Interviewer: A lone aspartate sits beside hydrophobic side chains at this site on the target, a bacterial BadM/Rrf2 family transcriptional regulator.

The target sequence is: MRITQEGDYALRVVLYLYRYGMGKRIEAKAISSHENVPQRFLLKLLRKLAAAGIIESYKGYGGGYAITRPPETVSILDVLEAIEGPVIINKCLGDESACNAGRAKTCQMHKALESVQNKLIKELSAINFKKLLNQNFK

The starting minibinder is: PPLDPEEKRLLREADRLMDEAERLIEESGSSEAEYRAYALARRALDYVYRAIARFRRRRREANQ

Backbone model:
């Protein structure tokens, strides 16, 4: 699925930046070559990661991108939300017209999503990059 | 509108995968177990997105 693919590439990029070295700047071209990710696509991911405060962007000569946050402070959920937006369910639940003609409390989709959302948020936020540094994402 | 059988099935599968992911982490703290739990969580998320997409499509068609 395309959304899942973008998230997975972003996780690989963040892992690469941690393995490259916290605070060390590297150009998008070098990341693209090492991770075998097309540069145009990679630049989109890097922009979103920087906008979310997960990585830093540096302009000019000697510039590039670096990750400066301790890896235990960055979760899989943080990266996925930076790329794919909030884990789903806020948008569905925030559209009250989808759920109710006055019956939001009894909407079966709302109840089912709330349970699964809570489990997803719990598990994805519990997995941080300190725990993942030796893994490859597919 | 009520969930149809396919939406219910997709959400049940997502819930099952999340329970399995939690069990893996509880049984092992290894990096491999956490990677496997992440993979299960991503699959669960895919089922959830598919259920939401189907639900929204059926609602839109019902309003036409």
């Amino acid at each position: 699925m395309r959304i899942t693919q973008e998230g997975d590439y972003a996780l690989r990029v963040v892992l690469y930046l941690y393995r490259y070295g916290m605070g060390k700047r590297i150009e998008a071209k070098a990341i693209s070559s090492h991770e075998n990710v097309p540069q145009r696509f990679l630049l989109k991911l890097l922009r979103k990661l920087a906008a979310a405060g997960i990585i830093e962007s540096y302009k000019g000569y000697g510039g590039g991108y670096a990750i400066t946050r301790p890896p235990e402070t960055v979760s899989i959920l943080d990266v996925l939300e930076a790329i794919e937006g909030p884990v789903i369910i806020n948008k569905c639940l925030g559209d009250e017209s989808a759920c109710n003609a006055g019956r939001a409390k009894t909407c079966q989709m709302h109840k089912a999503l709330e349970s699964v959302q809570n489990k997803l948020i719990k598990e994805l936020s519990a997995i941080n990059f300190k725990k993942l540094l030796n893994q490859n994402f597919k | 509108p009520p969930l149809d059988p396919e939406e219910k099935r997709l959400l049940r599968e997502a819930d099952r995968l999340m329970d399995e992911a939690e069990r893996l982490i509880e049984e092992s703290g290894s990096s491999e177990a956490e990677y496997r739990a992440y993979a299960l969580a991503r699959r669960a998320l895919d089922y959830v997105y598919r259920a939401i997409a189907r639900f929204r499509r059926r609602r839109r068609e019902a309003n036409q």

How do they meet?

Designer: The binder's second helix lies along a largely hydrophobic surface and reaches that aspartate, D8, while its first helix forms salt bridges with target K119 and K122. All structures here come from modelling, and the outcomes are predictions drawn from them, not measurements.

Interviewer: The first step is E22D/A51K, one mutation in each helix. How does it fare?

Designer: It ranks far worse, so the start remains the parent. Binder E22 pairs with target K122, and binder A51 only grazes target M109. The variant has no reliable modelled placement, so contacts cannot tell us whether the shorter acid or the added lysine is responsible.

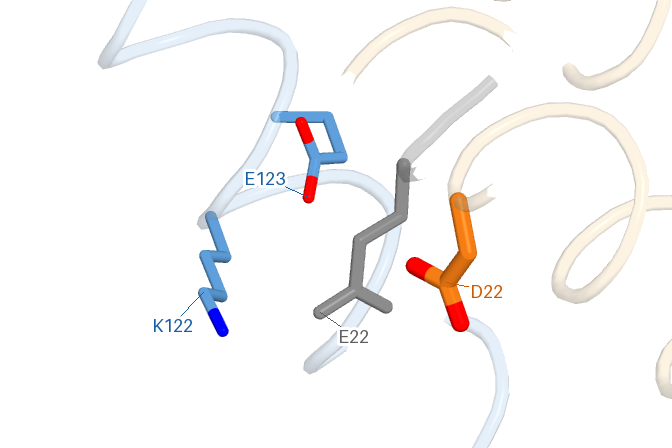
E22D laid onto the parent's pose near target K122 and E123, with the old side chain gray, the new one orange and target residues blue. Each close-up shows one of several predicted models, with close polar atoms joined by dashes; a bond that most other predictions lack is treated as absent in the text.

Interviewer: What about A41L, in the second helix?

Designer: It outperforms the parent in silico by a wide margin and is carried forward. Alanine touches only target L124, whereas leucine also reaches L120 and E123, probably filling space that a methyl group leaves empty. The pose shifts, bringing binder M18 against target V116 and giving up polar bonds to target K131.

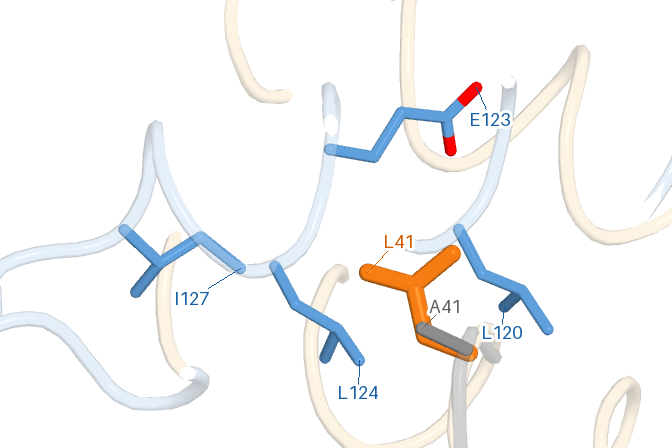
A41L with target L120, E123, L124 and I127.

Interviewer: And S31G/E34N, where that helix begins?

Designer: The pair is computed to be favorable and joins the parent. Binder S31 rests against target L132, while glycine makes backbone hydrogen bonds with target K131 and N134. Binder N34 keeps the glutamate's contact with target K131 and adds I127. Glycine may let the backbones approach more closely, but neither mutation is tested alone.

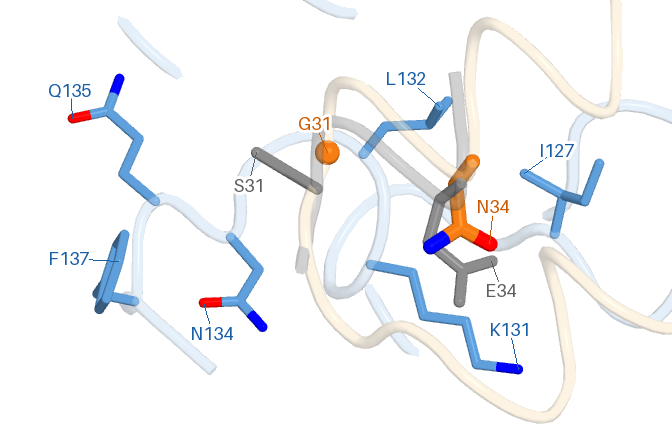
S31G/E34N with target I127, K131, L132 and N134.

Interviewer: What does D15M/S28G do, in the first helix and the connecting loop?

Designer: It ranks about level, and the parent stays. Position 15 trades a salt bridge with target K119 for packing against V116, and binder G28 just brushes target N134, where serine has no lasting contact. The hydrophobic gain may offset the lost charge pair.

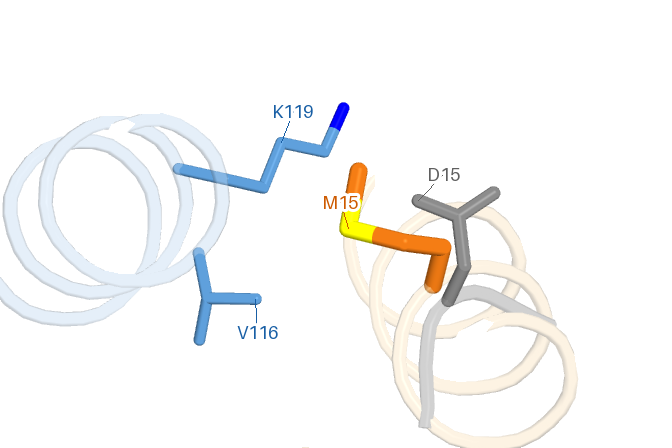
D15M with target V116 and K119.

Interviewer: E22R/L45E reverses a charge in the first helix and adds one in the second. What follows?

Designer: The computed effect is neutral, so neither is kept. Binder R22 loses the salt bridge and sits near the like charge of target K122. Binder E45 gives up leucine's contact with target L120, but touches R2 and hydrogen-bonds to the backbone of I3, which may compensate.

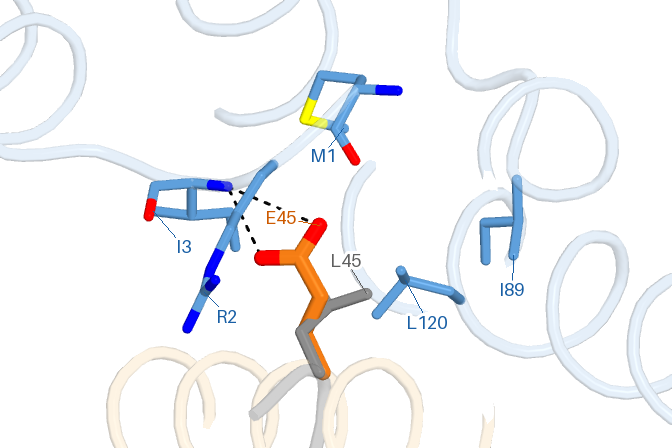
L45E with target M1, R2, I3, I89 and L120.

Interviewer: How about M18T/A37L, one in each helix?

Designer: It underperforms badly in silico and is dropped. Threonine keeps methionine's contact with target K119 but loses V116, and leucine presses on target I127, which alanine hardly reaches. The pose shifts, and binder L11 leaves target M109. Lost packing at 18 or crowding at 37 could be the cause.

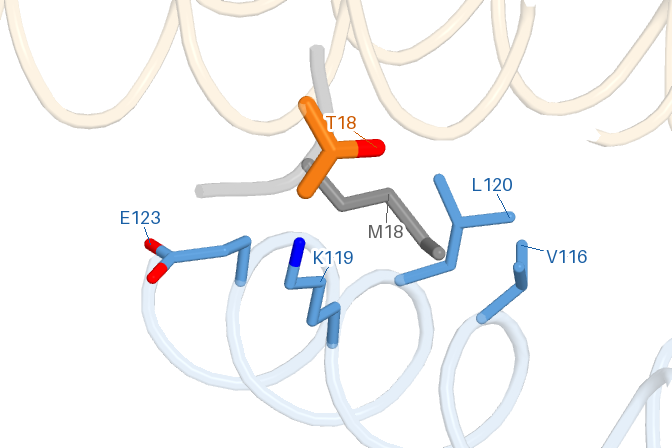
M18T with target V116, K119, L120 and E123.

Interviewer: The loop glycine returns in S28G/V48T, with a second-helix mutation. What is the result?

Designer: This ranks better and becomes the parent. Threonine lies against target V116 just as the similarly shaped valine does, and binder G28 again skims target N134. Binder G31 even loses its hydrogen bond to target K131, so the contacts do not explain the gain.

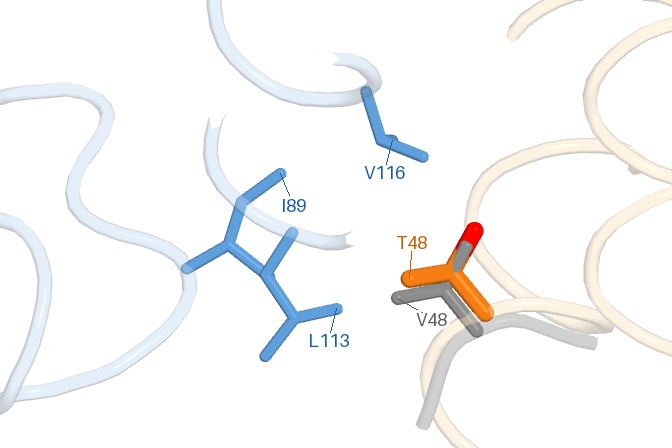
V48T with target I89, L113 and V116.

Interviewer: And A51R by itself, a turn further along?

Designer: It is computed to be strongly unfavorable, so alanine stays. Arginine makes fuller contact with target M109, but binder L11 loses that residue and binder L3 loses target Q108. A long, charged side chain here seems to displace its neighbors, which would also fit the earlier variant containing A51K.

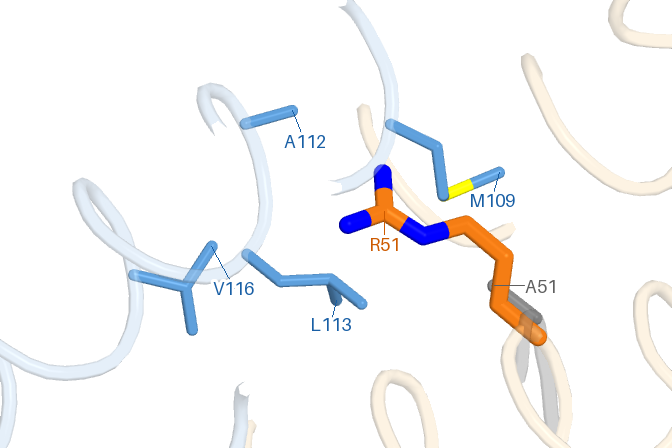
A51R with target M109, A112, L113 and V116.

Interviewer: L11V/L41M swaps a leucine in each helix. Where does it land?

Designer: It ranks worse, and both leucines remain. Binder V11 meets target A112 and L113 instead of M109, while binder M41 touches the same residues as leucine. The cost could come from leaving target M109 or from the greater flexibility of methionine at 41.

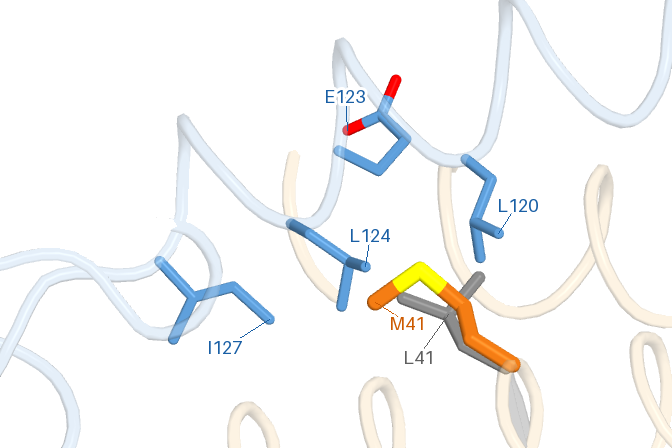
L41M with target L120, E123, L124 and I127.

Interviewer: What happens with R42P, in the middle of the second helix?

Designer: It roughly ties the parent in silico and is not adopted. Proline retains arginine's contact with target I3 and loses the salt bridge to D8, suggesting that this bridge is dispensable. Proline usually strains a helix, but no clear penalty appears in this prediction.

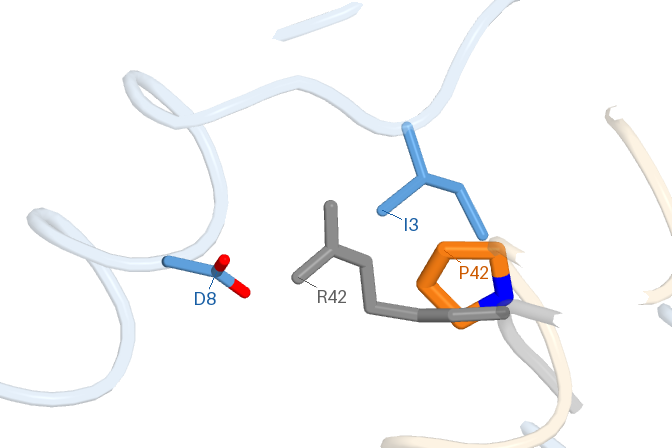
R42P with target I3 and D8.

Interviewer: And L3T/A37F, in the opening loop and second helix?

Designer: That step ranks far worse, leaving the parent unchanged. Binder L3 contacts target Q108 and M109 and has a backbone hydrogen bond to Q108, which threonine scarcely reaches. Phenylalanine spreads over target E123, L124 and I127, but nearby binder G31, N34 and Y35 lose contacts. Bulk at 37 may pry that end away, though the loop mutation could matter as much.

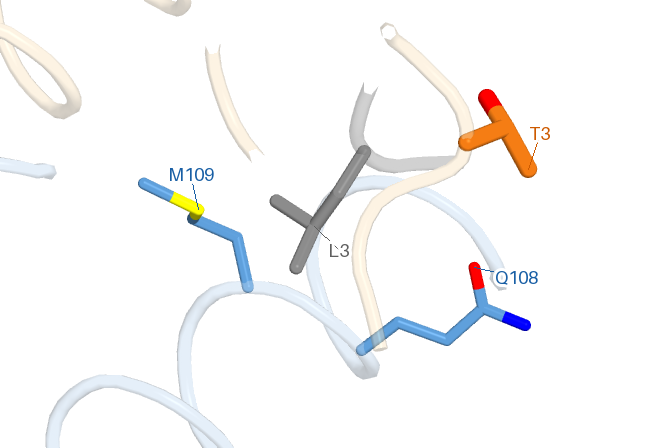
L3T with target Q108 and M109.

Interviewer: What of E22K/F55Y, late in each helix?

Designer: The ranking hardly moves, and the parent stands. Lysine replaces the salt bridge to target K122 with a like-charge encounter, while tyrosine keeps phenylalanine's contact with target M109 and adds L93. The effects may both be small, or they may cancel.

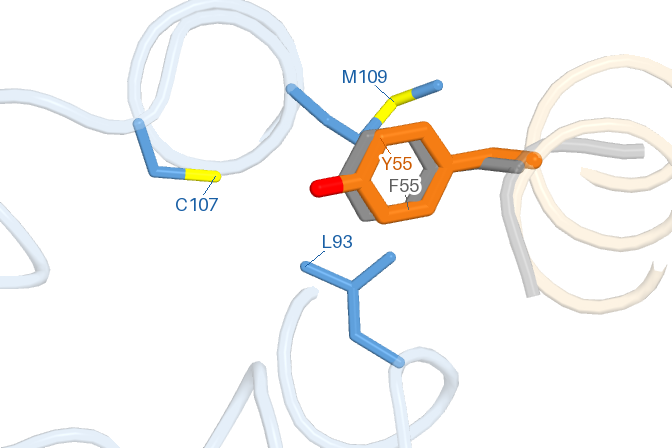
F55Y with target L93, C107 and M109.

Interviewer: How does Y38M do, alone in the second helix?

Designer: It underperforms in silico, so tyrosine is retained. The ring sits against target I3, L11, I76 and L124 while its hydroxyl hydrogen-bonds to D8. Of these, methionine keeps only I76. Tyrosine appears to suit a hydrophobic patch with an acid at its edge.

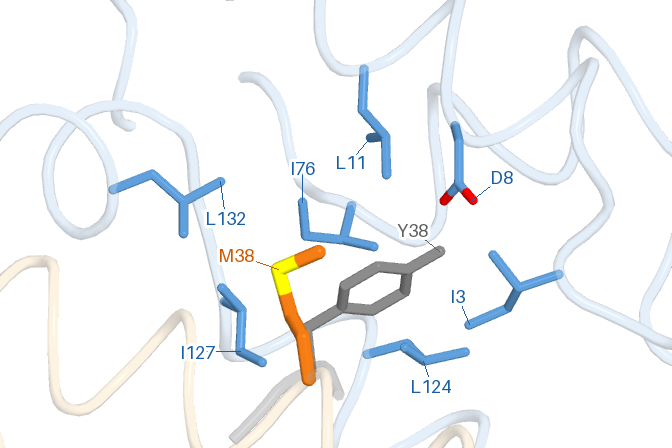
Y38M with target I3, D8, L11, I76 and L124.

Interviewer: And D15P/Y49F, again one per helix?

Designer: The pair is computed to be highly unfavorable and is set aside. Proline loses the salt bridge to target K119 and may distort the first helix. Phenylalanine still touches target M1 and R2 and adds C92, but lacks the hydroxyl that bonds to the M1 backbone. Since the D15M variant loses the same bridge without a net cost, helix strain or the missing hydroxyl seems the likelier cause.

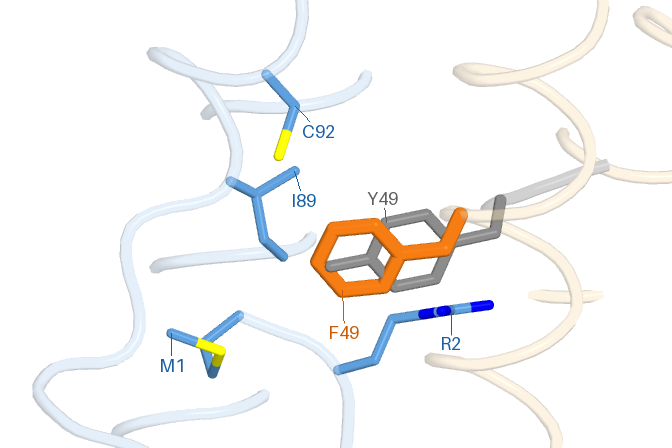
Y49F with target M1, R2, I89 and C92.

Interviewer: What does P1S change, at the binder's tip?

Designer: It ranks on a par with the parent, which keeps its proline. Packing against target C107 gives way to a backbone hydrogen bond with Q108, apparently an even exchange.

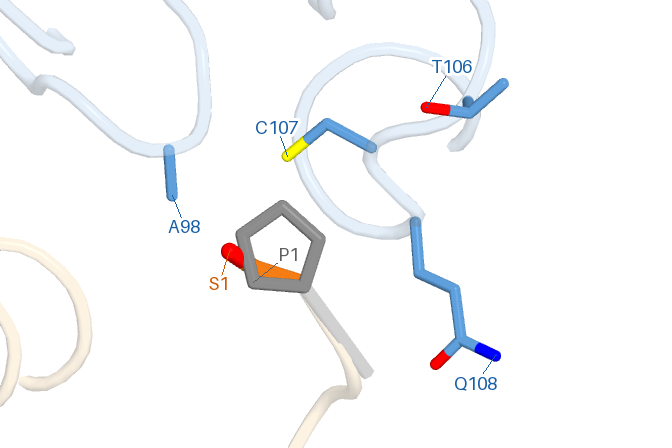
P1S with target A98, T106, C107 and Q108.

Interviewer: How about L3Y/R42L, in the opening loop and second helix?

Designer: It ranks worse and is not kept. Tyrosine still contacts target Q108 and M109, but the backbone hydrogen bond is gone. Binder L42 holds target I3 and loses D8, while binder Y38 slips off target I3. Because R42P tolerates losing that salt bridge, suspicion leans toward position 3, though leucine at 42 may have its own cost.

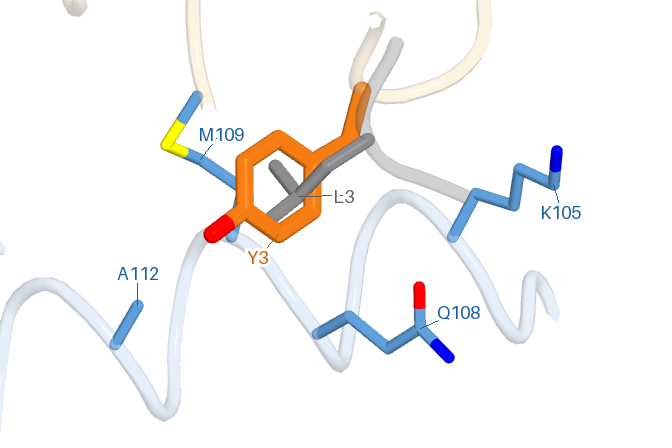
L3Y with target K105, Q108, M109 and A112.

Interviewer: Which design ranks best overall?

Designer: The one carrying S28G/S31G/E34N/A41L/V48T, which far outperforms the start in silico and has a confidently predicted interface.

Its sequence is: PPLDPEEKRLLREADRLMDEAERLIEEGGSGEANYRAYALLRRALDYTYRAIARFRRRRREANQ

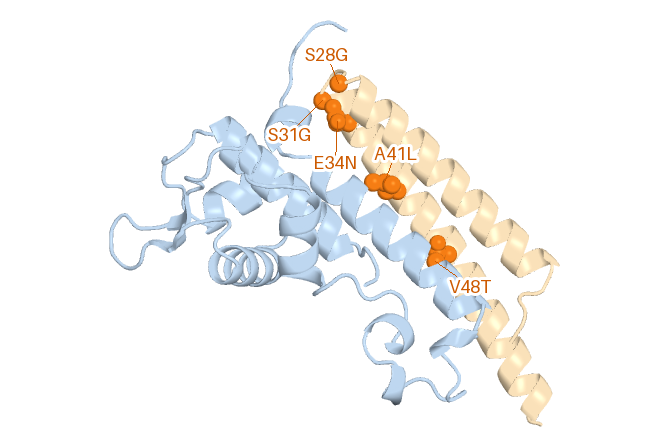
The whole final complex, with the target pale blue, the binder pale orange and side chains that differ from the start as orange spheres.

Interviewer: So what does this target want from a binder?

Designer: The predictions most clearly favor leucine at binder position 41, against target L120, E123 and L124, and tyrosine at 38, combining hydrophobic packing with a hydrogen bond to target D8. With less certainty, since the evidence comes from paired mutations, they favor leucines at 3 and 11 around target M109, methionine at 18, tyrosine at 49, glycines at 28 and 31, asparagine at 34 and threonine at 48.

The salt bridges from binder positions 15, 22 and 42 look more negotiable. The predictions argue against a long, charged residue at 51, and probably against bulk at 37 or proline at 15. A larger side chain seems to help where it fills a gap, and to hurt where its new contacts cost its neighbors their packing.